# Shaping a nanobody against a bacterial DUF1579 protein

The target is a bacterial DUF1579 domain-containing protein.

Target sequence: MMKPRFFLSSIVILALAQLALAQEPGKMPKPGPEHKKLDYFVGKWTGSADMKGSPYGPAGTYSSTDDCQWFAGGFSVVCHSDGKGPMGPMKGLGIISYDPEEKTYSYYGIDNMGMAELAKGTVEGDTWSFTSESKMGGKEVKSRYSMKELSPTSYGFKWEVQGEDGSWSTLMEGKESKLGAKTGGKAEPGEAKTK

Starting nanobody: EVQLVESGGGLVQPGGSLRLSCAASGFSIRSSSLIGWVRRAPGKGEELVAYINNGEGKTWYADSVKGRFTISADISKNTAYLQMNSLRVEDTAVYYCARRARGLFGGPILEYWGQGTLVTVSS

Structure prediction before any mutation:
């Protein structure tokens, strides 16, 4: 007598169809919703912050300008930064991306001092959080950069380091504001600007 | 590869002097660069001791060392120095050379590497 049960199910067929679609040649990938969230950062920004005195630097005010633009294809945002504070000027290039397989954001930054840093991040609601490890005093130390969207044109941020007890200490706290947010941003046809 | 190598530590009596060196490689300590010193005393946390920004002609010292320590740089040797005079028992620590680095999202920090150089001040 034949066996009474069937082996195939709709779930198996759907899984095979999904694999076939993912393998189709010539289909150009498109940015997803998580990539599009990076649009928040696009534009020209000015920042200011207070840095606490610590082994990582003296207390003082930090300021920056940041010019962030989409990279071709719409998957990543590239930022050029000029920073200035109690320890002098610094220039940077940062890339913010999203990996849909890992379901994480990433930050890669380089500077005019030959340093590079990689961080992994998430966003929940209006709050972004990036973490990395760096060597400080001969040991690995976790750091965290948090950003809270305050409006379409401003966000607050903190830079924190993790102590040996797992607690976070804030070393720097500030705000970024988008340039040109209060103007209409375009001239009407026929408008003249004098001077 | 970026490296900072500290040297010049040792045993010295109170009131004595030492000169620490920090040889840099893989980057330039040109006048716009910032180099500093961080120390860690036995059983204590880290303390920023001094830094120099040659491009702005700016130096900074912790209150605990002001008037006794002098930071300098020799651009041609790519080396920074910490001259430590009138040493006290409280200056006993491992001293680390530090440079300005990039924190997350361009945050300005001092970063230090290596094993440091031990300074012991005792009778």
């Amino acid at each position: 007598m034949m066996k009474p049960r069937f082996f195939l199910s709709s779930i198996v067929i759907l899984a095979l169809a999904q694999l076939a679609l993912a393998q189709e040649p010539g289909k150009m990938p498109k940015p997803g919703p998580e990539h599009k969230k990076l649009d928040y950062f696009v534009g020209k920004w000015t920042g200011s912050a207070d840095m606490k005195g610590s082994p990582y630097g003296p207390a003082g005010t930090y300021s920056s300008t940041d010019d962030c633009q989409w990279f071709a294809g719409g998957f990543s945002v590239v930022c050029h930064s000029d920073g200035k504070g109690p320890m002098g000027p610094m220039k940077g290039l940062g890339i913010i991306s999203y990996d849909p397989e890992e379901k994480t954001y990433s930050y890669y930054g380089i500077d005019n001092m030959g340093m590079a840093e990689l961080a992994k991040g998430t966003v929940e609601g209006d709050t972004w959080s990036f973490t990395s490890e760096s060597k400080m005093g001969g040991k690995e130390v976790k750091s965290r950069y948090s950003m809270k969207e305050l409006s379409p044109t401003s966000y607050g941020f903190k830079w924190e380091v993790q102590g040996e007890d797992g607690s976070w200490s804030t070393l720097m706290e500030g705000k970024e504001s988008k340039l040109g947010a209060k103007t209409g941003g375009k001239a009407e046809p026929g408008e003249a600007k004098t001077k | 590869e970026v490296q900072l190598v500290e040297s010049g530590g040792g045993l010295v009596q109170p009131g004595g002097s030492l000169r620490l060196s920090c040889a840099a490689s893989g980057f330039s300590i040109r006048s716009s660069s910032l180099i500093g010193w961080v120390r860690r005393a036995p059983g204590k946390g880290e303390e920023l001791v001094a830094y120099i920004n040659n491009g702005e002609g700016k130096t900074w010292y912790a209150d605990s060392v002001k008037g006794r320590f002098t930071i300098s740089a020799d651009i041609s040797k790519n080396t920074a120095y910490l001259q430590m005079n009138s040493l006290r028992v409280e200056d006993t620590a491992v001293y680390y050379c530090a440079r300005r680095a990039r924190g997350l999202f361009g945050g300005p920090i001092l970063e230090y590497w290596g094993q440091g150089t031990l300074v012991t001040v005792s009778s």

All structures and binding outcomes here are computed predictions, not measurements.

## 1. R100A/G103T/G107P/E111L

Q: In the binder's CDR3 loop, R100 hydrogen-bonds to the target backbone at M87 and P89 and rests on M90. Binder G103, G107 and E111 only graze the target. What's the predicted binding outcome of R100A/G103T/G107P/E111L?

A: An improvement, making this the best design so far. A100 gives up those hydrogen bonds, but T103 meets target Y145, and P107 nestles against target M51, Y62 and M172. Replacing glycines may add packing and stiffen the loop, though no change is isolated.

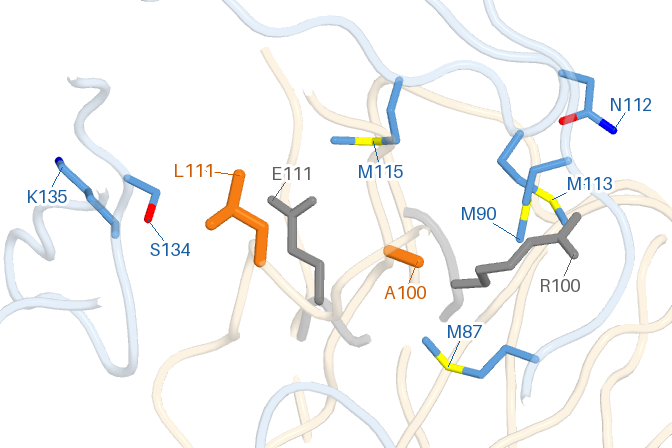
R100A and E111L near target M87, M90 and K135, with old side chains gray, new ones orange and target residues blue. Dashes in these pictures mark polar contacts in a single prediction; the text counts only contacts that most of the models share.

## 2. T103R/L110S

Q: In CDR3, T103 touches target Y145, while L110 lies against target Y56 and shares a backbone hydrogen bond with it. Would T103R/L110S help or hurt the modelled interaction?

A: Hurt, so the candidate is dropped. R103 forms a salt bridge with target E117 and touches W159, while S110 keeps both kinds of contact with Y56. The salt bridge may not repay burying a charge and losing leucine's nonpolar surface.

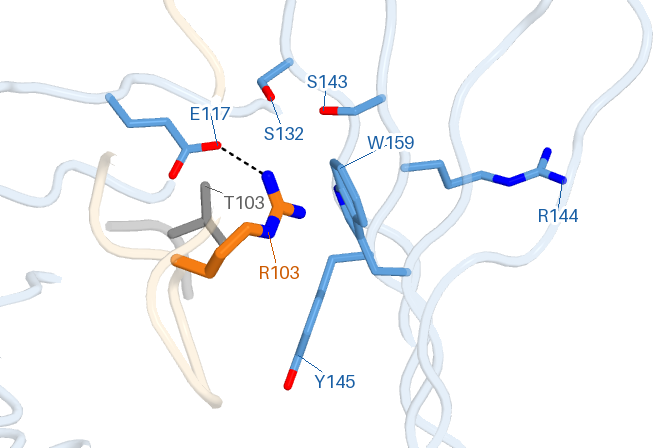
T103R near target E117, Y145 and W159.

## 3. P108R/L110Q

Q: CDR3's P108 rests on target M90, and L110 on target Y56. Is P108R/L110Q likely to gain or lose affinity?

A: It is predicted to lose a great deal, and is set aside. The binder cannot be placed reliably, so no contacts explain the loss. Polar side chains may suit these nonpolar partners poorly.

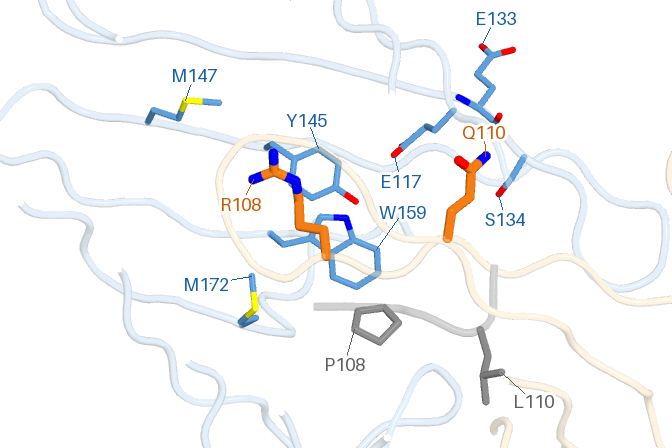
P108R and L110Q laid onto the earlier design's pose, with target E117, Y145 and W159.

## 4. S32G/L104F/P107V

Q: CDR1's S32 hydrogen-bonds to the backbone of target N112. In CDR3, L104 touches target Y107, F130 and M147, and P107 touches target M51, Y62 and M172. Briefly: S32G/L104F/P107V and binding?

A: No real effect is predicted, and the best design so far stands. F104 adds target I96 and Y145, but G32 loses the hydrogen bond, V107 leaves target M51, and binder F105 leaves target C79 and I96. Gains and losses plausibly cancel.

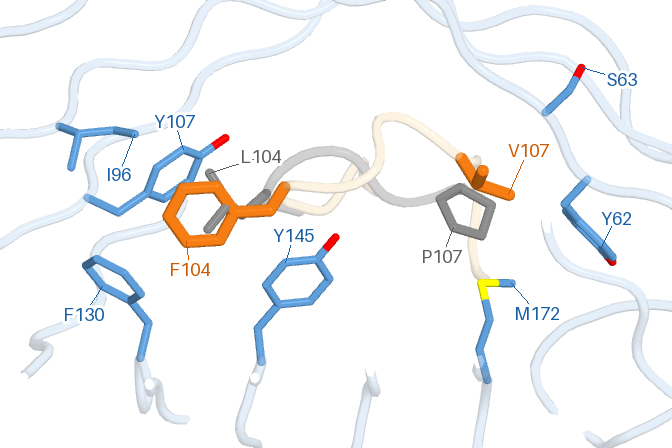
L104F and P107V near target Y62, Y107 and F130.

## 5. N53W/L104R/L111Y

Q: CDR2's N53 hydrogen-bonds to the backbone of target M87. In CDR3, L104 sits among target Y107, F130 and M147, while L111 brushes target S134 and K135. N53W/L104R/L111Y: keep or toss?

A: Toss; predicted binding worsens. W53 trades the hydrogen bond for packing along target M87 to P89, and Y111 meets target S134. R104 bonds through its backbone to target E117 but leaves F130 and M147. A charge in this hydrophobic pocket is a likely cost.

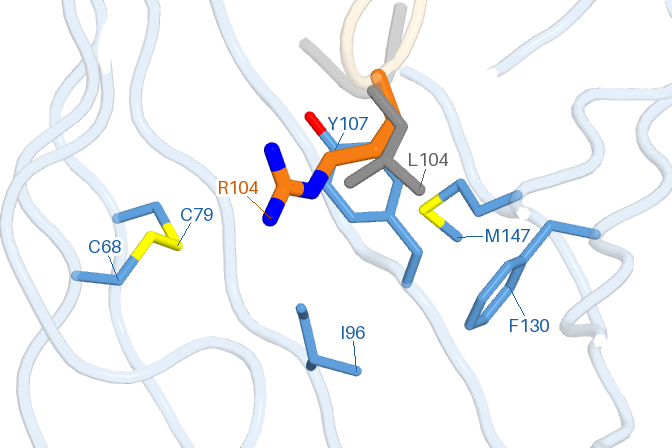
L104R near target Y107, F130 and M147.

## 6. A101S/Y112N

Q: CDR3's A101 skims target D111 and M115, while Y112 lies on target M115 and S134. What's the computed binding outcome of A101S/Y112N?

A: No meaningful shift, and neither change is kept. S101 remains in light contact, while the binder's new N112 hydrogen-bonds to target S134, perhaps offsetting the lost aromatic packing.

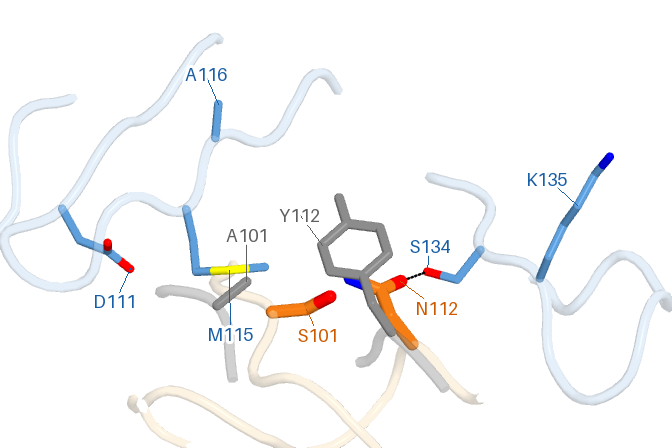
Y112N and A101S near target D111, M115 and S134.

## 7. P108A/I109M

Q: In CDR3, P108 contacts target M90, and I109 contacts target W159. Would P108A/I109M help or hurt the predicted interaction?

A: Help, greatly, and this becomes the best design so far. A108 now meets target M113, and M109 reaches target M51 and Y56 as well as W159. Flexible methionine may fill this hydrophobic patch better, and removing proline may let the loop settle. Their contributions cannot be separated.

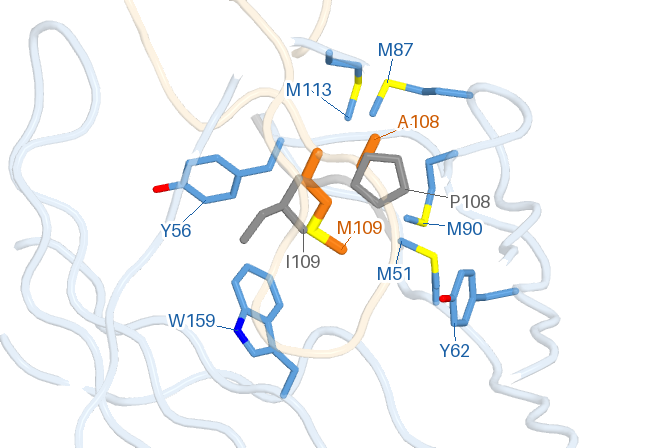
I109M and P108A near target M51, Y56, M113 and W159.

## 8. R102K/L104I/L111I

Q: CDR3's R102 hydrogen-bonds to target S81 and Y107 and lies along M90, G92 and D111. Binder L104 touches target Y107, E117, A119 and Y145, and L111 touches target Y56 and M136. Is R102K/L104I/L111I likely to gain or lose affinity?

A: A gain is predicted, and all three changes carry forward. K102 loses those side-chain hydrogen bonds but keeps its packing. I104 sits against target Y107, F130 and Y145. I111 touches target M136 and W159 and bonds through its backbone to S134. Better hydrophobic fit may outweigh the lost bonds.

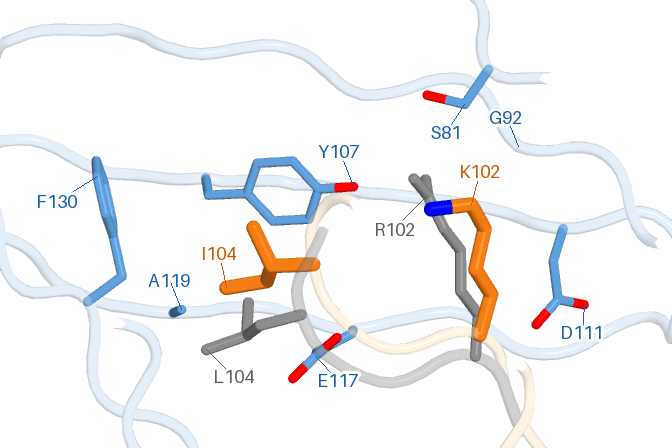
R102K and L104I near target S81, Y107, D111 and F130.

## 9. I104Y/P107V/A108I

Q: In CDR3, I104 contacts target Y107, F130 and Y145; P107 contacts target M51, Y62 and M172; and A108 contacts target M113. Briefly: I104Y/P107V/A108I and predicted binding?

A: The changes impair it severely and are dropped. Y104 reaches further, to target E117, A119 and W159, but V107 keeps only target M172, and I108 shifts to target M87 and M90. Since P107V appears tolerated in candidate 4, the added bulk at 104 or 108 is the likelier problem.

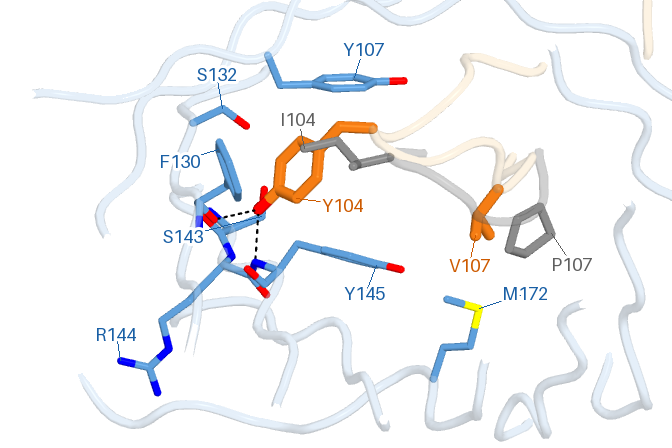
I104Y and P107V near target F130, Y145 and M172.

## 10. I104L/G106N/A108M

Q: CDR3's I104 occupies the target's aromatic pocket, the G106 backbone hydrogen-bonds to target Y62, and A108 touches target M113. I104L/G106N/A108M: keep or toss?

A: Toss; modelled binding worsens sharply. L104 keeps the aromatic partners, but N106 loses the Y62 bond and presses on target Y145 and M172. M108 moves to target M87 through M90. Enlarging two small residues may distort the loop.

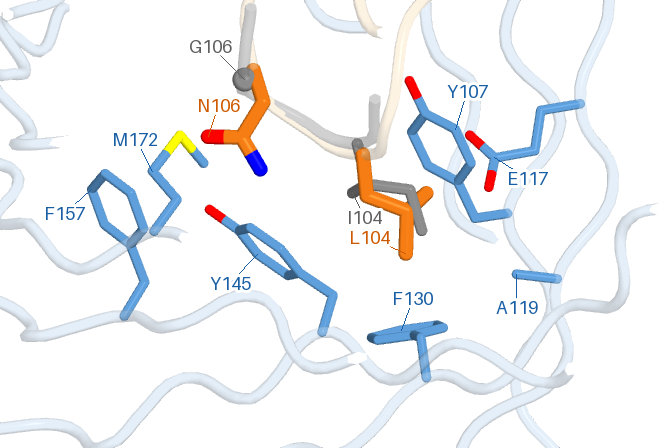
I104L and G106N near target Y107, Y145 and M172.

## 11. A100S/T103V

Q: In CDR3, A100 rests on target M113, and T103 on target W159. What's the predicted binding outcome of A100S/T103V?

A: A large reduction, so neither change stays. Both new residues keep the same partners, although binder I111 loses its backbone bond to target S134. The contacts do not explain so large a drop.

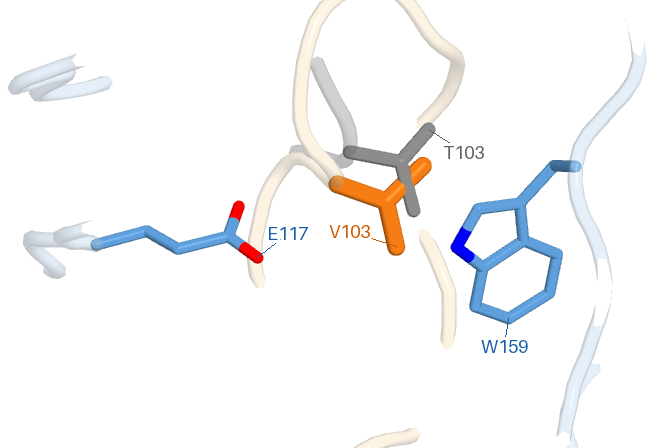
T103V near target E117 and W159.

## 12. K102V/T103S/A108S

Q: CDR3's K102 lies along target M90, G92 and D111, with T103 on target W159 and A108 on target M113. Would K102V/T103S/A108S help or hurt the computed interaction?

A: Hurt, badly, and the best design so far stands. V102 no longer reaches target G92, S103 leaves target W159 for packing and a hydrogen bond with Y145, and S108 makes only glancing contact. The new bond probably cannot replace the lost nonpolar packing.

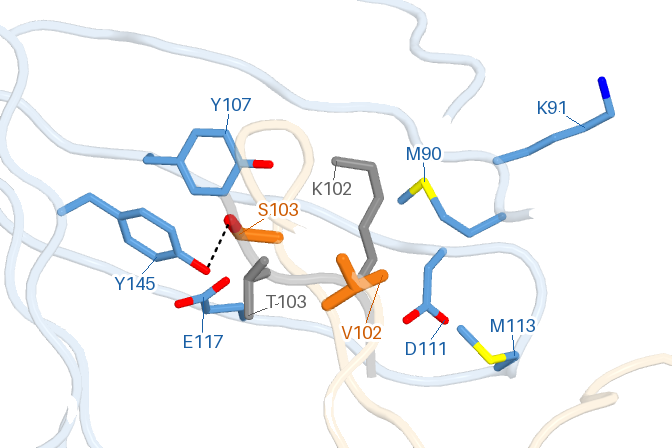
K102V and T103S near target M90, D111 and Y145.

## 13. E56L/L110V/I111K

Q: CDR2's E56 touches target P89. In CDR3, L110 touches target Y56 and M87, and I111 touches target M136 and W159. Is E56L/L110V/I111K likely to gain or lose affinity?

A: A loss is expected, so the candidate is discarded. K111 gains a salt bridge with target E117 but leaves M136, V110 loses target M87, and L56 only brushes the target. As in candidate 2, pairing with E117 seems too little compensation.

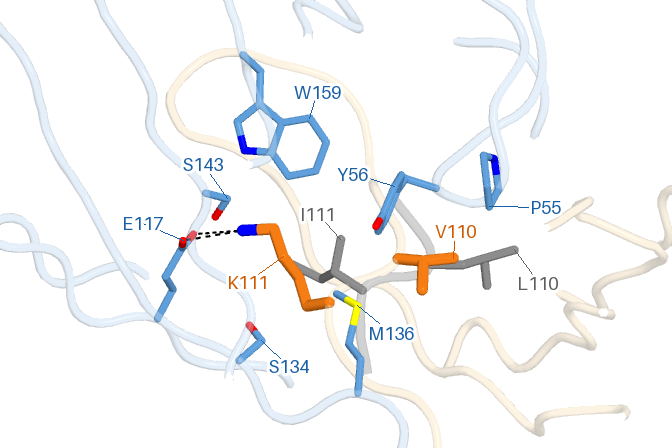
I111K and L110V near target Y56, E117 and M136.

## 14. A101L/T103I/A108G

Q: CDR3's A101, T103 and A108 rest on target M115, W159 and M113, respectively. Briefly: A101L/T103I/A108G and binding?

A: The changes are predicted to impair it greatly, and none is kept. No dependable bound structure emerges, so crowding at 101 or 103 and a looser backbone at 108 are only guesses.

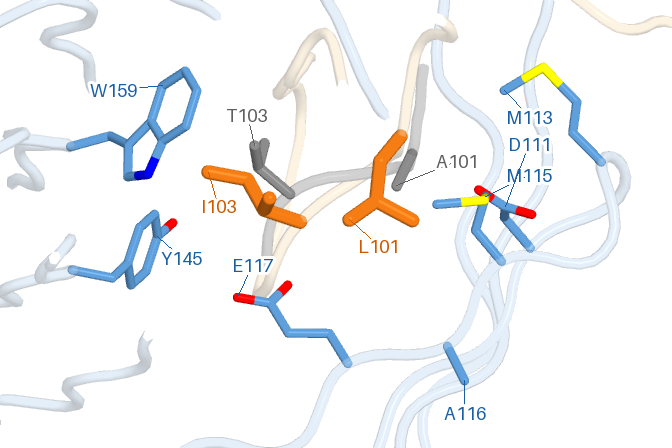
A101L and T103I with target M115, Y145 and W159.

## 15. S32Y/Y51I

Q: CDR1's S32 hydrogen-bonds to the backbone of target N112. CDR2's Y51 bonds to the backbone of target P86 and leans on P58 and M87. S32Y/Y51I: keep or toss?

A: Toss; predicted binding is far weaker. I51 preserves the packing, but both hydrogen bonds vanish, and Y32 merely grazes target M113. Candidate 4 loses the S32 bond without net harm, which points toward the loss of Y51 or the bulk of Y32.

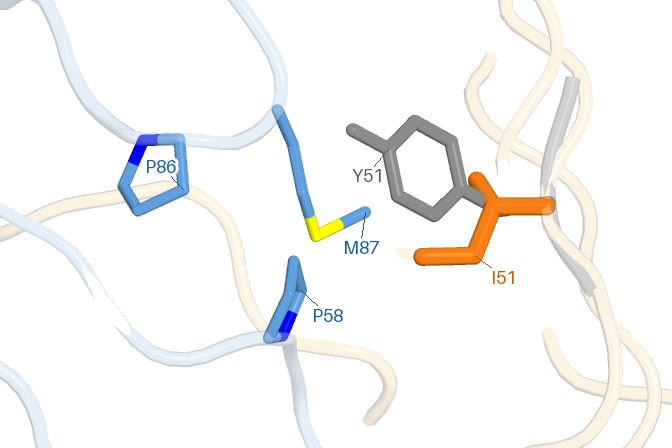
Y51I near target P58, P86 and M87.

## 16. K102N/G106L

Q: In CDR3, K102 runs along target M90, G92 and D111, and the G106 backbone bonds to target Y62. What's the modelled binding outcome of K102N/G106L?

A: A large reduction, so the changes are dropped. N102 loses target G92, and L106 exchanges the Y62 bond for contact with target Y145, W159 and M172. Binder T103, I104 and F105 each lose packing, suggesting that a side chain at 106 may displace the loop tip.

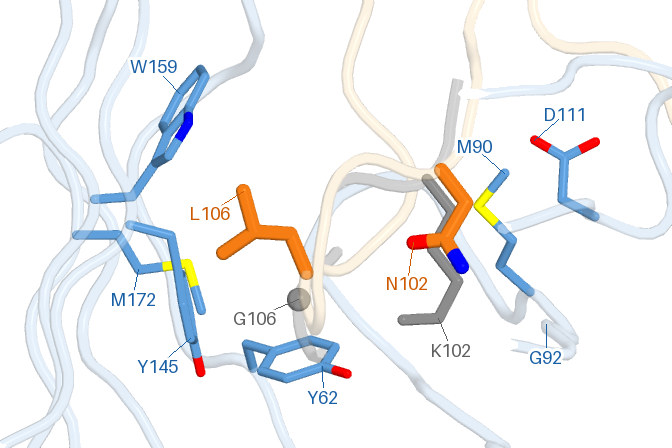
K102N and G106L near target Y62, G92, W159 and M172.

## What the target wants from a binder

Candidate 8 is the best design overall, with a confidently modelled interface and far better predicted binding than the start. It carries R100A/R102K/G103T/L104I/G107P/P108A/I109M/E111I.

Final sequence: EVQLVESGGGLVQPGGSLRLSCAASGFSIRSSSLIGWVRRAPGKGEELVAYINNGEGKTWYADSVKGRFTISADISKNTAYLQMNSLRVEDTAVYYCARAAKTIFGPAMLIYWGQGTLVTVSS

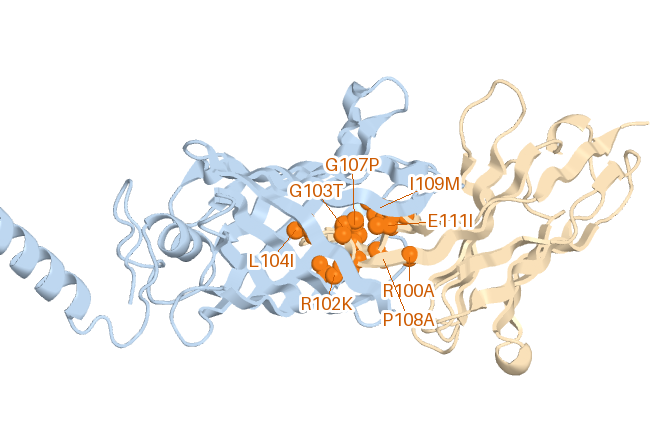
The whole final complex, with the target pale blue, the binder pale orange and side chains that differ from the start as orange spheres.

Because the changes always come in groups, preferences at single positions are inferences. The predictions favor a largely hydrophobic CDR3 laid against the target's aromatic residues and methionines. Binder I104 and F105 fill the pocket of target I96, Y107, F130 and Y145. Binder P107, M109, L110 and I111 cover target M51, Y56, Y62, M136 and W159.

Between these anchors, the predictions favor alanine at binder positions 100 and 108, a small residue at 101, a long lysine at 102, threonine at 103 and glycine at 106. In CDR2, they favor keeping Y51, which supplies both packing and a hydrogen bond.

They disfavor bulk at binder positions 106 and 108, shorter side chains at 102, replacing leucine at 110, and positive charges at 103, 104 or 111, even where a salt bridge with target E117 forms.